The target was an IDEAL domain-containing protein from Domibacillus.

Target sequence: MGNKTQFHVGDWVQGETWDKQRIYGYVVKIENPEDITKVYIMDSVNEELIGRMIRVLTKSLQPVLEQEPAEASLEQLIDMALLTKDEEWFEQLSAELRKLKKQYS

Starting binder: SRRQYRLALIGAPLERMARKYGSPELQRLVDALHEYMEKQGAGEFTPEDEREMQALLVEIAPVARRILREAAQ

All structures and binding outcomes described here were computed by a model, and none was measured.

## Candidate 1

Leu7Phe + Ala8Leu + Leu9Met + Ala61Val made the starting design less likely to bind, by the model. In the binder's first helix, Ala8 had rested against target Tyr40 and Met42, and Leu9 against target Trp12, Met42 and Gln76; the other two positions had no steady contact. Larger side chains may have crowded this patch, but the candidate could not be placed reliably.

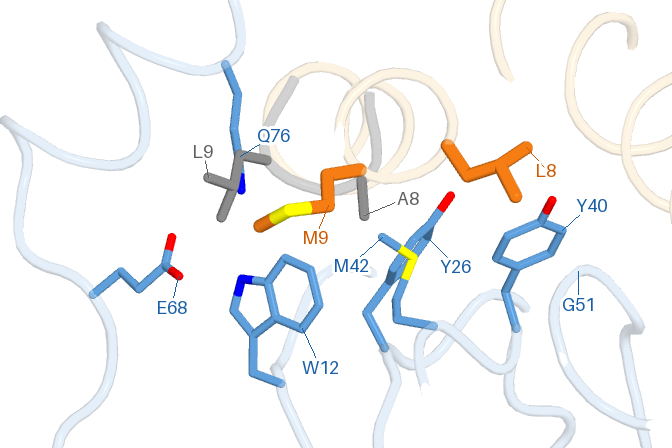
Leu9Met and Ala8Leu, with old side chains gray, new ones orange and target residues, including Trp12, Tyr40 and Met42, blue. Dashes in these pictures mark polar contacts in a single prediction; the description keeps to bonds found in a majority of the models.

## Candidate 2

With Arg2Trp + Gly11Phe + Gly41His + Glu50Trp, predicted binding became far less likely. The two binder glycines had grazed the target, Gly11 at Tyr26 and Gly41 at Ile50, Gly51 and Arg52. Rings may not have fitted there, although no dependable pose emerged to show it.

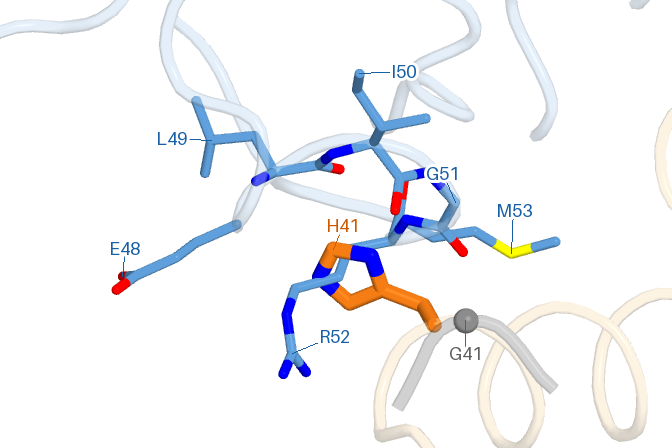
Gly41His, overlaid on the earlier pose, near target Ile50, Gly51 and Arg52.

## Candidate 3

The model judged Met37Arg less likely to bind. This second-helix methionine had lain against target Tyr40, and a charged group was perhaps a poor replacement for its nonpolar surface. The new pose was uncertain, and the starting design remained the incumbent.

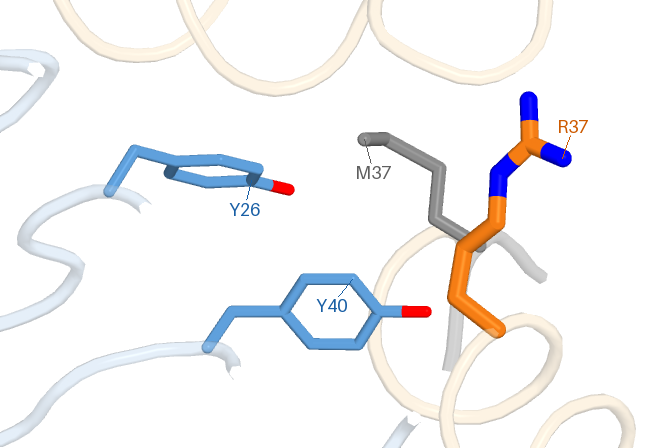
Met37Arg with target Tyr26 and Tyr40.

## Candidate 4

Tyr5Arg was far more likely to bind, by the model, and became the incumbent. Both side chains touched target Met42 from the first helix, so the local contact explained little. The pose shifted, however: binder Gln4 reached target Gly51, while target Ser73 gained a backbone hydrogen bond with binder Leu9 and a contact with binder Pro13. The benefit may have come from this reseating.

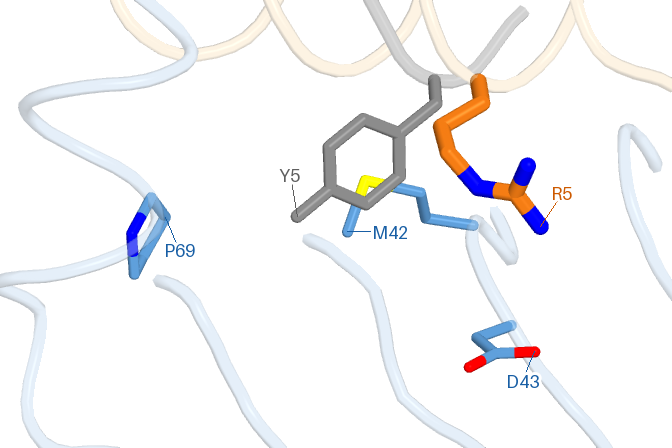
Tyr5Arg with target Met42, Asp43 and Pro69.

## Candidate 5

Glu15Tyr + Glu38Asp raised the predicted likelihood of binding, and both were kept. In the first helix, Tyr15 retained target Val9 and exchanged Gly10 for Tyr26 and Val28, a largely nonpolar strand surface suited to a ring. In the second, the shorter Asp38 traded a salt bridge with target Lys38 for one with Arg52, and added a hydrogen bond to the backbone of target Met53. Either substitution could have supplied the gain.

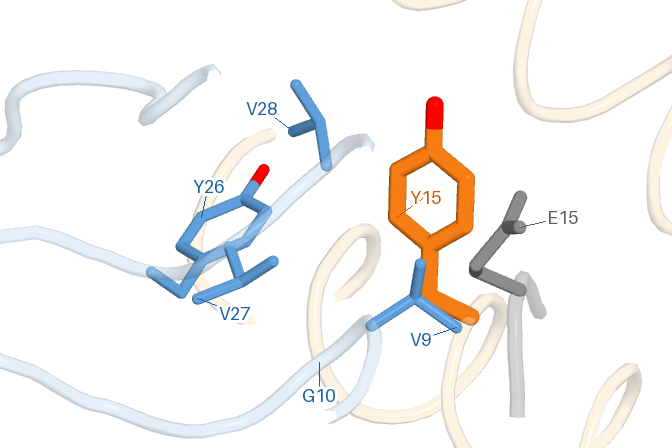
Glu15Tyr with target Val9, Tyr26 and Val28.

## Candidate 6

Ile10Arg + Pro13Ala + Val58Ile gave a new incumbent, more likely to bind according to the model. Binder Arg10 kept isoleucine's contact with target Met80, adding Gln76 and a salt bridge to Asp79. Ala13 lost proline's contact with target Gln76, though removing a proline may have steadied the first helix. In the third, Ile58 reached target Leu83 as well as Thr84. The three contributions could not be separated.

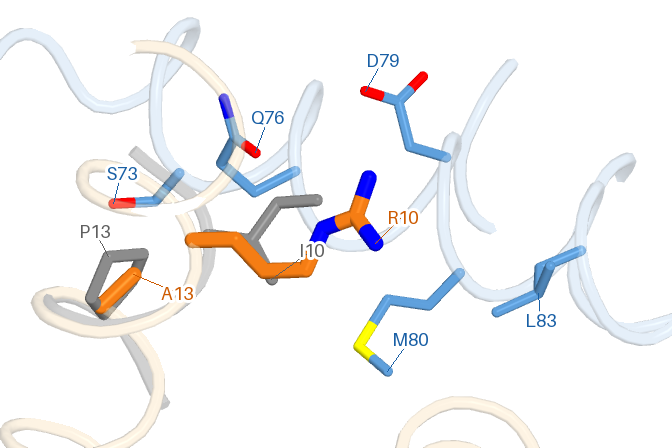
Ile10Arg and Pro13Ala with target Gln76, Asp79 and Met80.

## Candidate 7

Binding was predicted to be more likely with Arg10Gln + Arg19Asp + Ala42Arg + Ala61Lys, and all four were carried forward. Binder Gln10 gave up the salt bridge to target Asp79, but hydrogen-bonded to the Gln76 backbone and touched Leu77. In the third helix, where alanine had met target Met80 and Thr84, the longer, positive Lys61 formed a hydrogen bond with Thr84, paired with Asp86 and lay against Trp89.

The other changes looked less helpful. Binder Asp19 lost arginine's salt bridge to target Asp11, and binder Arg42 brought a like charge close to target Arg52. A favorable set can conceal individual costs.

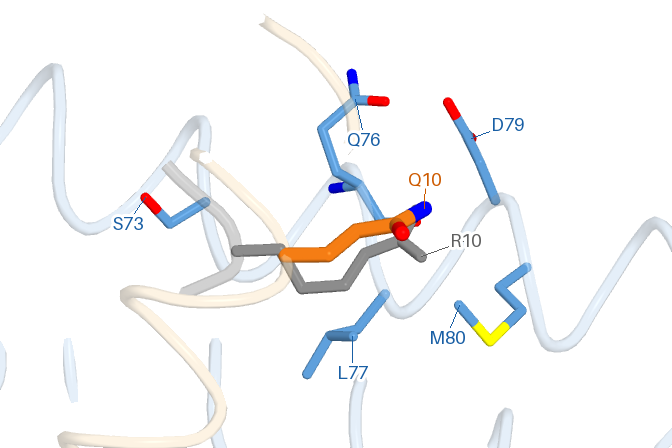
Arg10Gln with target Gln76, Leu77, Asp79 and Met80.

## Candidate 8

Asp38Glu + Leu68Asp left the design far less likely to bind, by the model. Binder Glu38 lost the salt bridge to target Arg52. In the third helix, Leu68 had nestled against target Gln92, Leu93 and Glu96; aspartate surrendered that packing and set its negative charge near Glu96. A new hydrogen bond to target Trp89 apparently could not offset these changes.

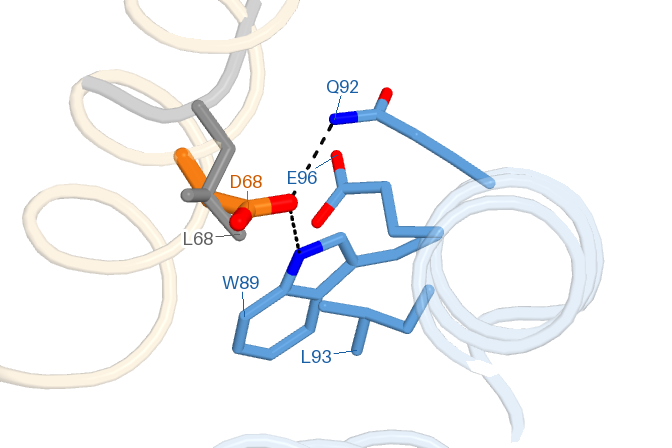
Leu68Asp with target Trp89, Gln92, Leu93 and Glu96.

## Candidate 9

Ala8Asn alone made predicted binding far less likely. This first-helix position kept its backbone hydrogen bond to target Tyr26 and its contacts with Tyr40 and Met42, so its partners did not explain the drop. A larger, polar amide was plausibly costly to bury where a methyl group had sufficed.

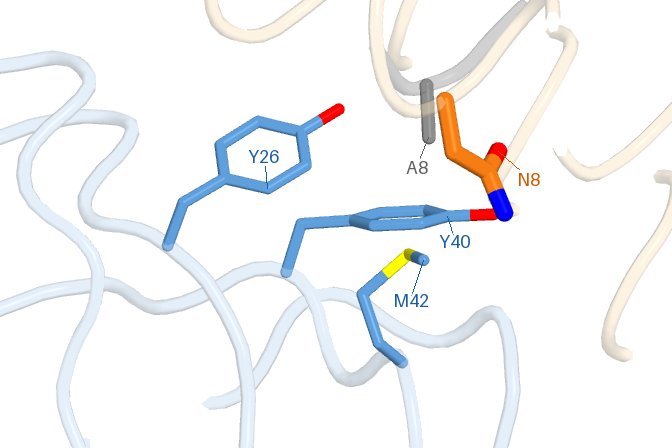
Ala8Asn with target Tyr26, Tyr40 and Met42.

## Candidate 10

By the model, Leu9Val + Ala12Val + Met37Phe was far less likely to bind than the incumbent. Binder Leu9 had spanned target Trp12, Met42, Ser73 and Gln76, whereas the shorter valine reached only Gln76. Binder Val12 added target Gly10 to its partners, and Phe37 still met target Tyr40. Lost reach at position 9 was a plausible cause, as was placing two β-branched residues in the first helix.

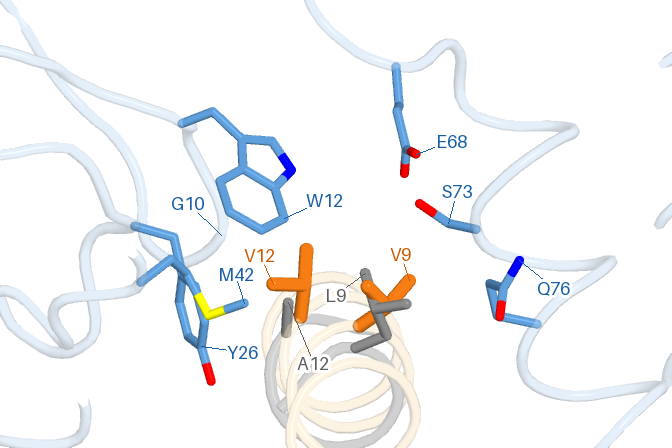
Leu9Val and Ala12Val with target Trp12, Tyr26, Met42 and Gln76.

## Candidate 11

The computed likelihood of binding fell steeply with Ala13Phe + Tyr15Arg + Lys61Ala. Binder Phe13 exchanged target Leu74 for Gln76, and Arg15 placed a charged side chain against the nonpolar target Val9 and Val28. Binder Ala61 touched only target Met80, abandoning lysine's links to Thr84, Asp86 and Trp89. Any of the three could have contributed.

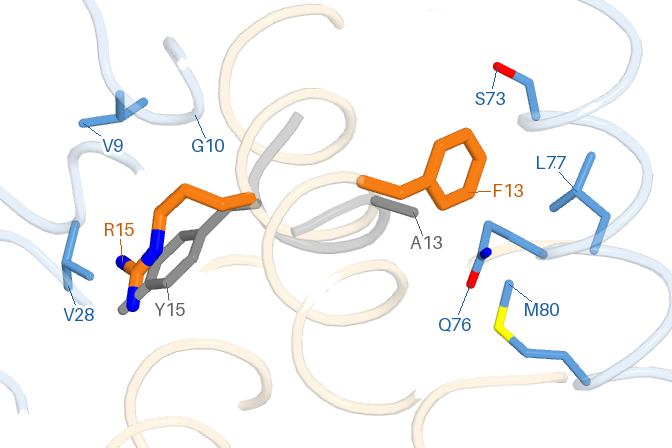
Ala13Phe and Tyr15Arg with target Val9, Val28, Ser73 and Leu77.

## Candidate 12

Arg5Leu + Glu35Gln + Arg65Asp + Arg69Phe was far less likely to bind in the model, which found no reliable pose. Binder Arg5 had touched target Met42, and Glu35 had only brushed target Met53. In the third helix, Arg65 and Arg69 had formed salt bridges with target Asp86 and Glu88, respectively. Reversing one charge and removing the other probably spoiled the match to this acidic patch.

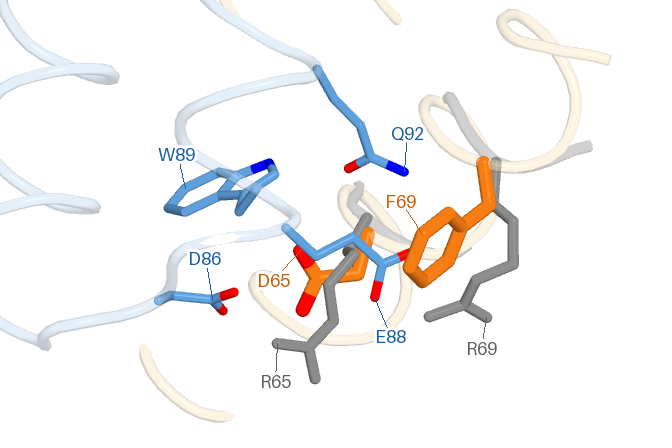
Arg65Asp and Arg69Phe, overlaid on the earlier pose, with target Asp86, Glu88, Trp89 and Gln92.

## Candidate 13

His34Ile lowered the modelled likelihood of binding. From the second helix, isoleucine still touched target Tyr26, Val28 and Met53, but it lost Tyr40 and the hydrogen bond to Tyr26. This site seemed to prefer a flat, hydrogen-bonding ring to plain hydrophobic bulk.

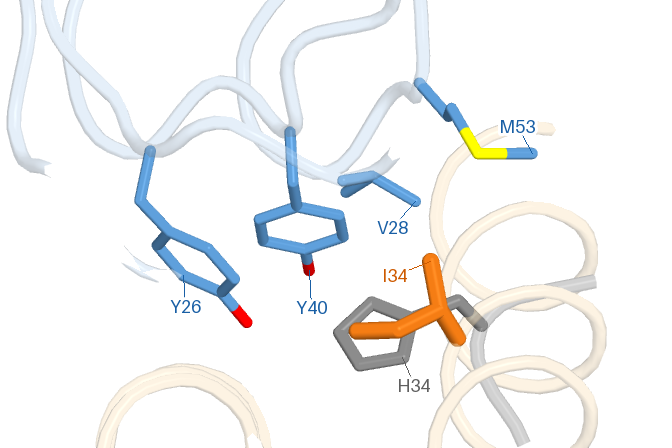
His34Ile with target Tyr26, Val28, Tyr40 and Met53.

## Candidate 14

With Asp38Ile, the design was far less likely to bind, by the model. Isoleucine preserved contact with target Met53 but could neither hydrogen-bond to its backbone nor pair with target Arg52. As a lone substitution, it suggested that these polar links helped anchor the second helix.

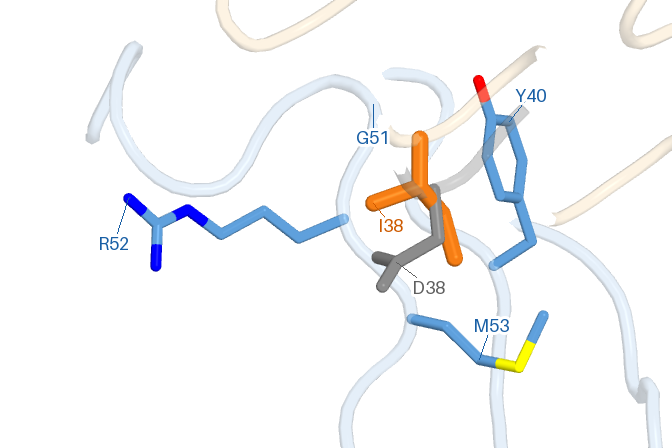
Asp38Ile with target Arg52 and Met53.

## Candidate 15

The model found Leu14Ala + Glu35Asp + Leu57Met far less likely to bind. Trimming binder Leu14 removed a hydrophobic contact between the first helix and target Leu77. Binder positions 35 and 57 remained marginal to the interface, which made the truncation the most visible suspect, though effects on the binder's own fold were also possible.

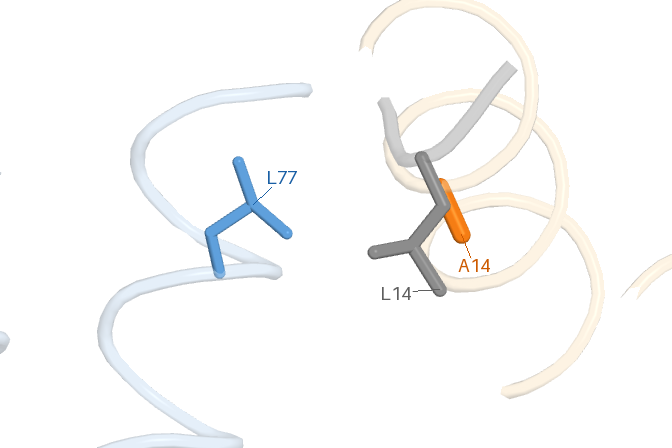
Leu14Ala with target Leu77.

## Candidate 16

Glu35Pro sharply reduced the predicted chance of binding. The binder's glutamate had scarcely reached target Met53, and proline made no steady contact, a difference too small to explain the result. Proline lacks a backbone amide hydrogen and may have distorted the second helix beside His34 and Asp38.

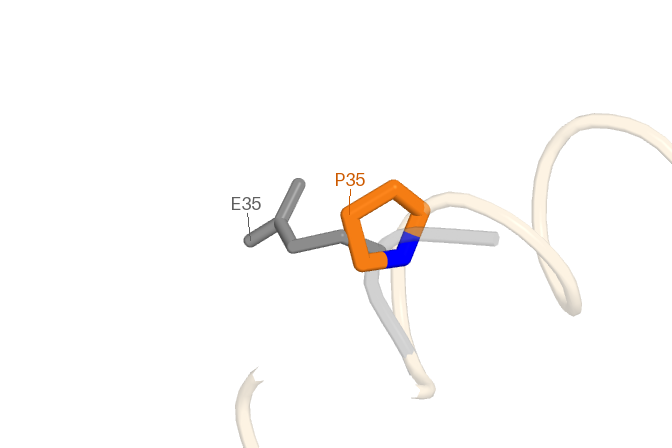
Glu35Pro, with the old binder overlaid on the new pose and no target residue near enough to draw.

## Candidate 17

Gln10Ile, which restored the starting residue, was less likely to bind by the model's estimate. Isoleucine lay against target Gln76, Asp79 and Met80, but lost Leu77 and the hydrogen bond to the Gln76 backbone. Glutamine's advantage probably lay in combining packing with a polar link to this target helix.

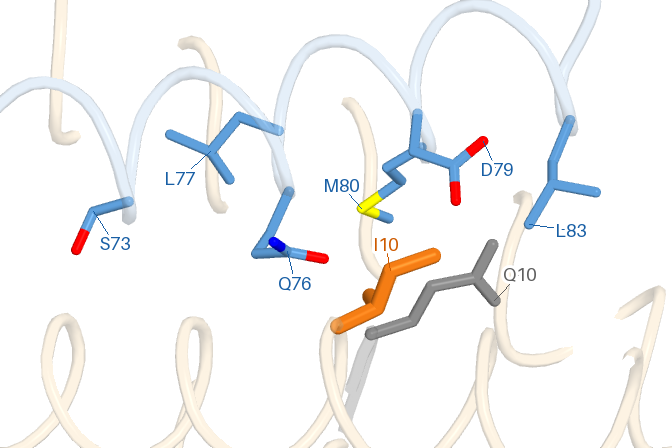
Gln10Ile with target Gln76, Leu77, Asp79 and Met80.

## Candidate 18

Arg16Gln + Asp31Glu + Arg42Glu made binding less likely in the model. Binder Gln16 kept the hydrogen bond to the backbone of target Gly10 but lost arginine's salt bridges to Asp11 and Glu66. In the second helix, position 31 lost a glancing contact with target Val28, and Glu42 removed the like charge beside target Arg52 without forming a salt bridge. The lost ion pairs may have outweighed that relief.

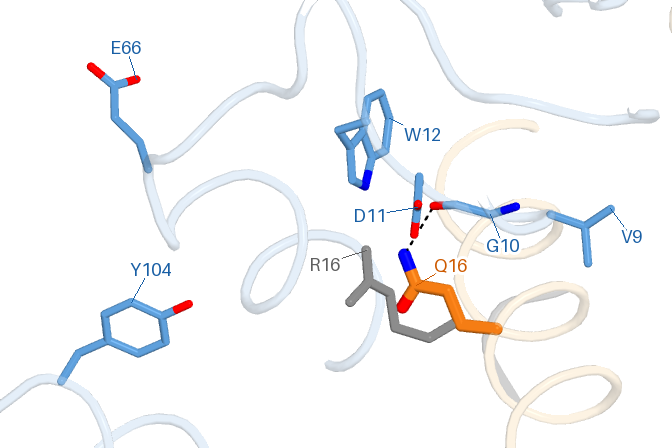
Arg16Gln with target Gly10, Asp11 and Glu66.

## The resulting design

Candidate 7 was the best overall, and far more likely to bind than the starting design, by the model. It carried Tyr5Arg + Ile10Gln + Pro13Ala + Glu15Tyr + Arg19Asp + Glu38Asp + Ala42Arg + Val58Ile + Ala61Lys.

Final binder: SRRQRRLALQGAALYRMADKYGSPELQRLVDALHEYMDKQGRGEFTPEDEREMQALLIEIKPVARRILREAAQ

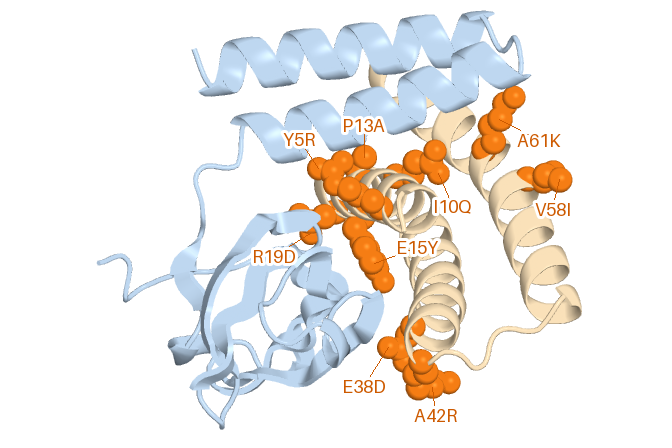
The whole final complex, with the target pale blue, the binder pale orange and side chains that differ from the start as orange spheres.

## What the predictions favored

Single substitutions gave the clearest preferences. In the binder's first helix, the predictions favored arginine over tyrosine at 5, a small alanine over asparagine at 8, and a hydrogen-bonding glutamine over isoleucine at 10. In the second, they favored His34 bonded to target Tyr26, a nonpolar Met37 against target Tyr40, and an acidic Asp38 paired with target Arg52.

Grouped substitutions pointed less firmly to leucines at binder positions 9, 14 and 68, alanines at 12 and 13, and an aromatic residue at 15. They also suggested positive side chains facing the target's acids: Arg16 toward Asp11 and Glu66, and Lys61, Arg65 and Arg69 toward Asp86 and Glu88.

The predictions argued against proline at binder position 35 and, more tentatively, against added bulk at 8, 11 and 41 or negative charge at 65 and 68.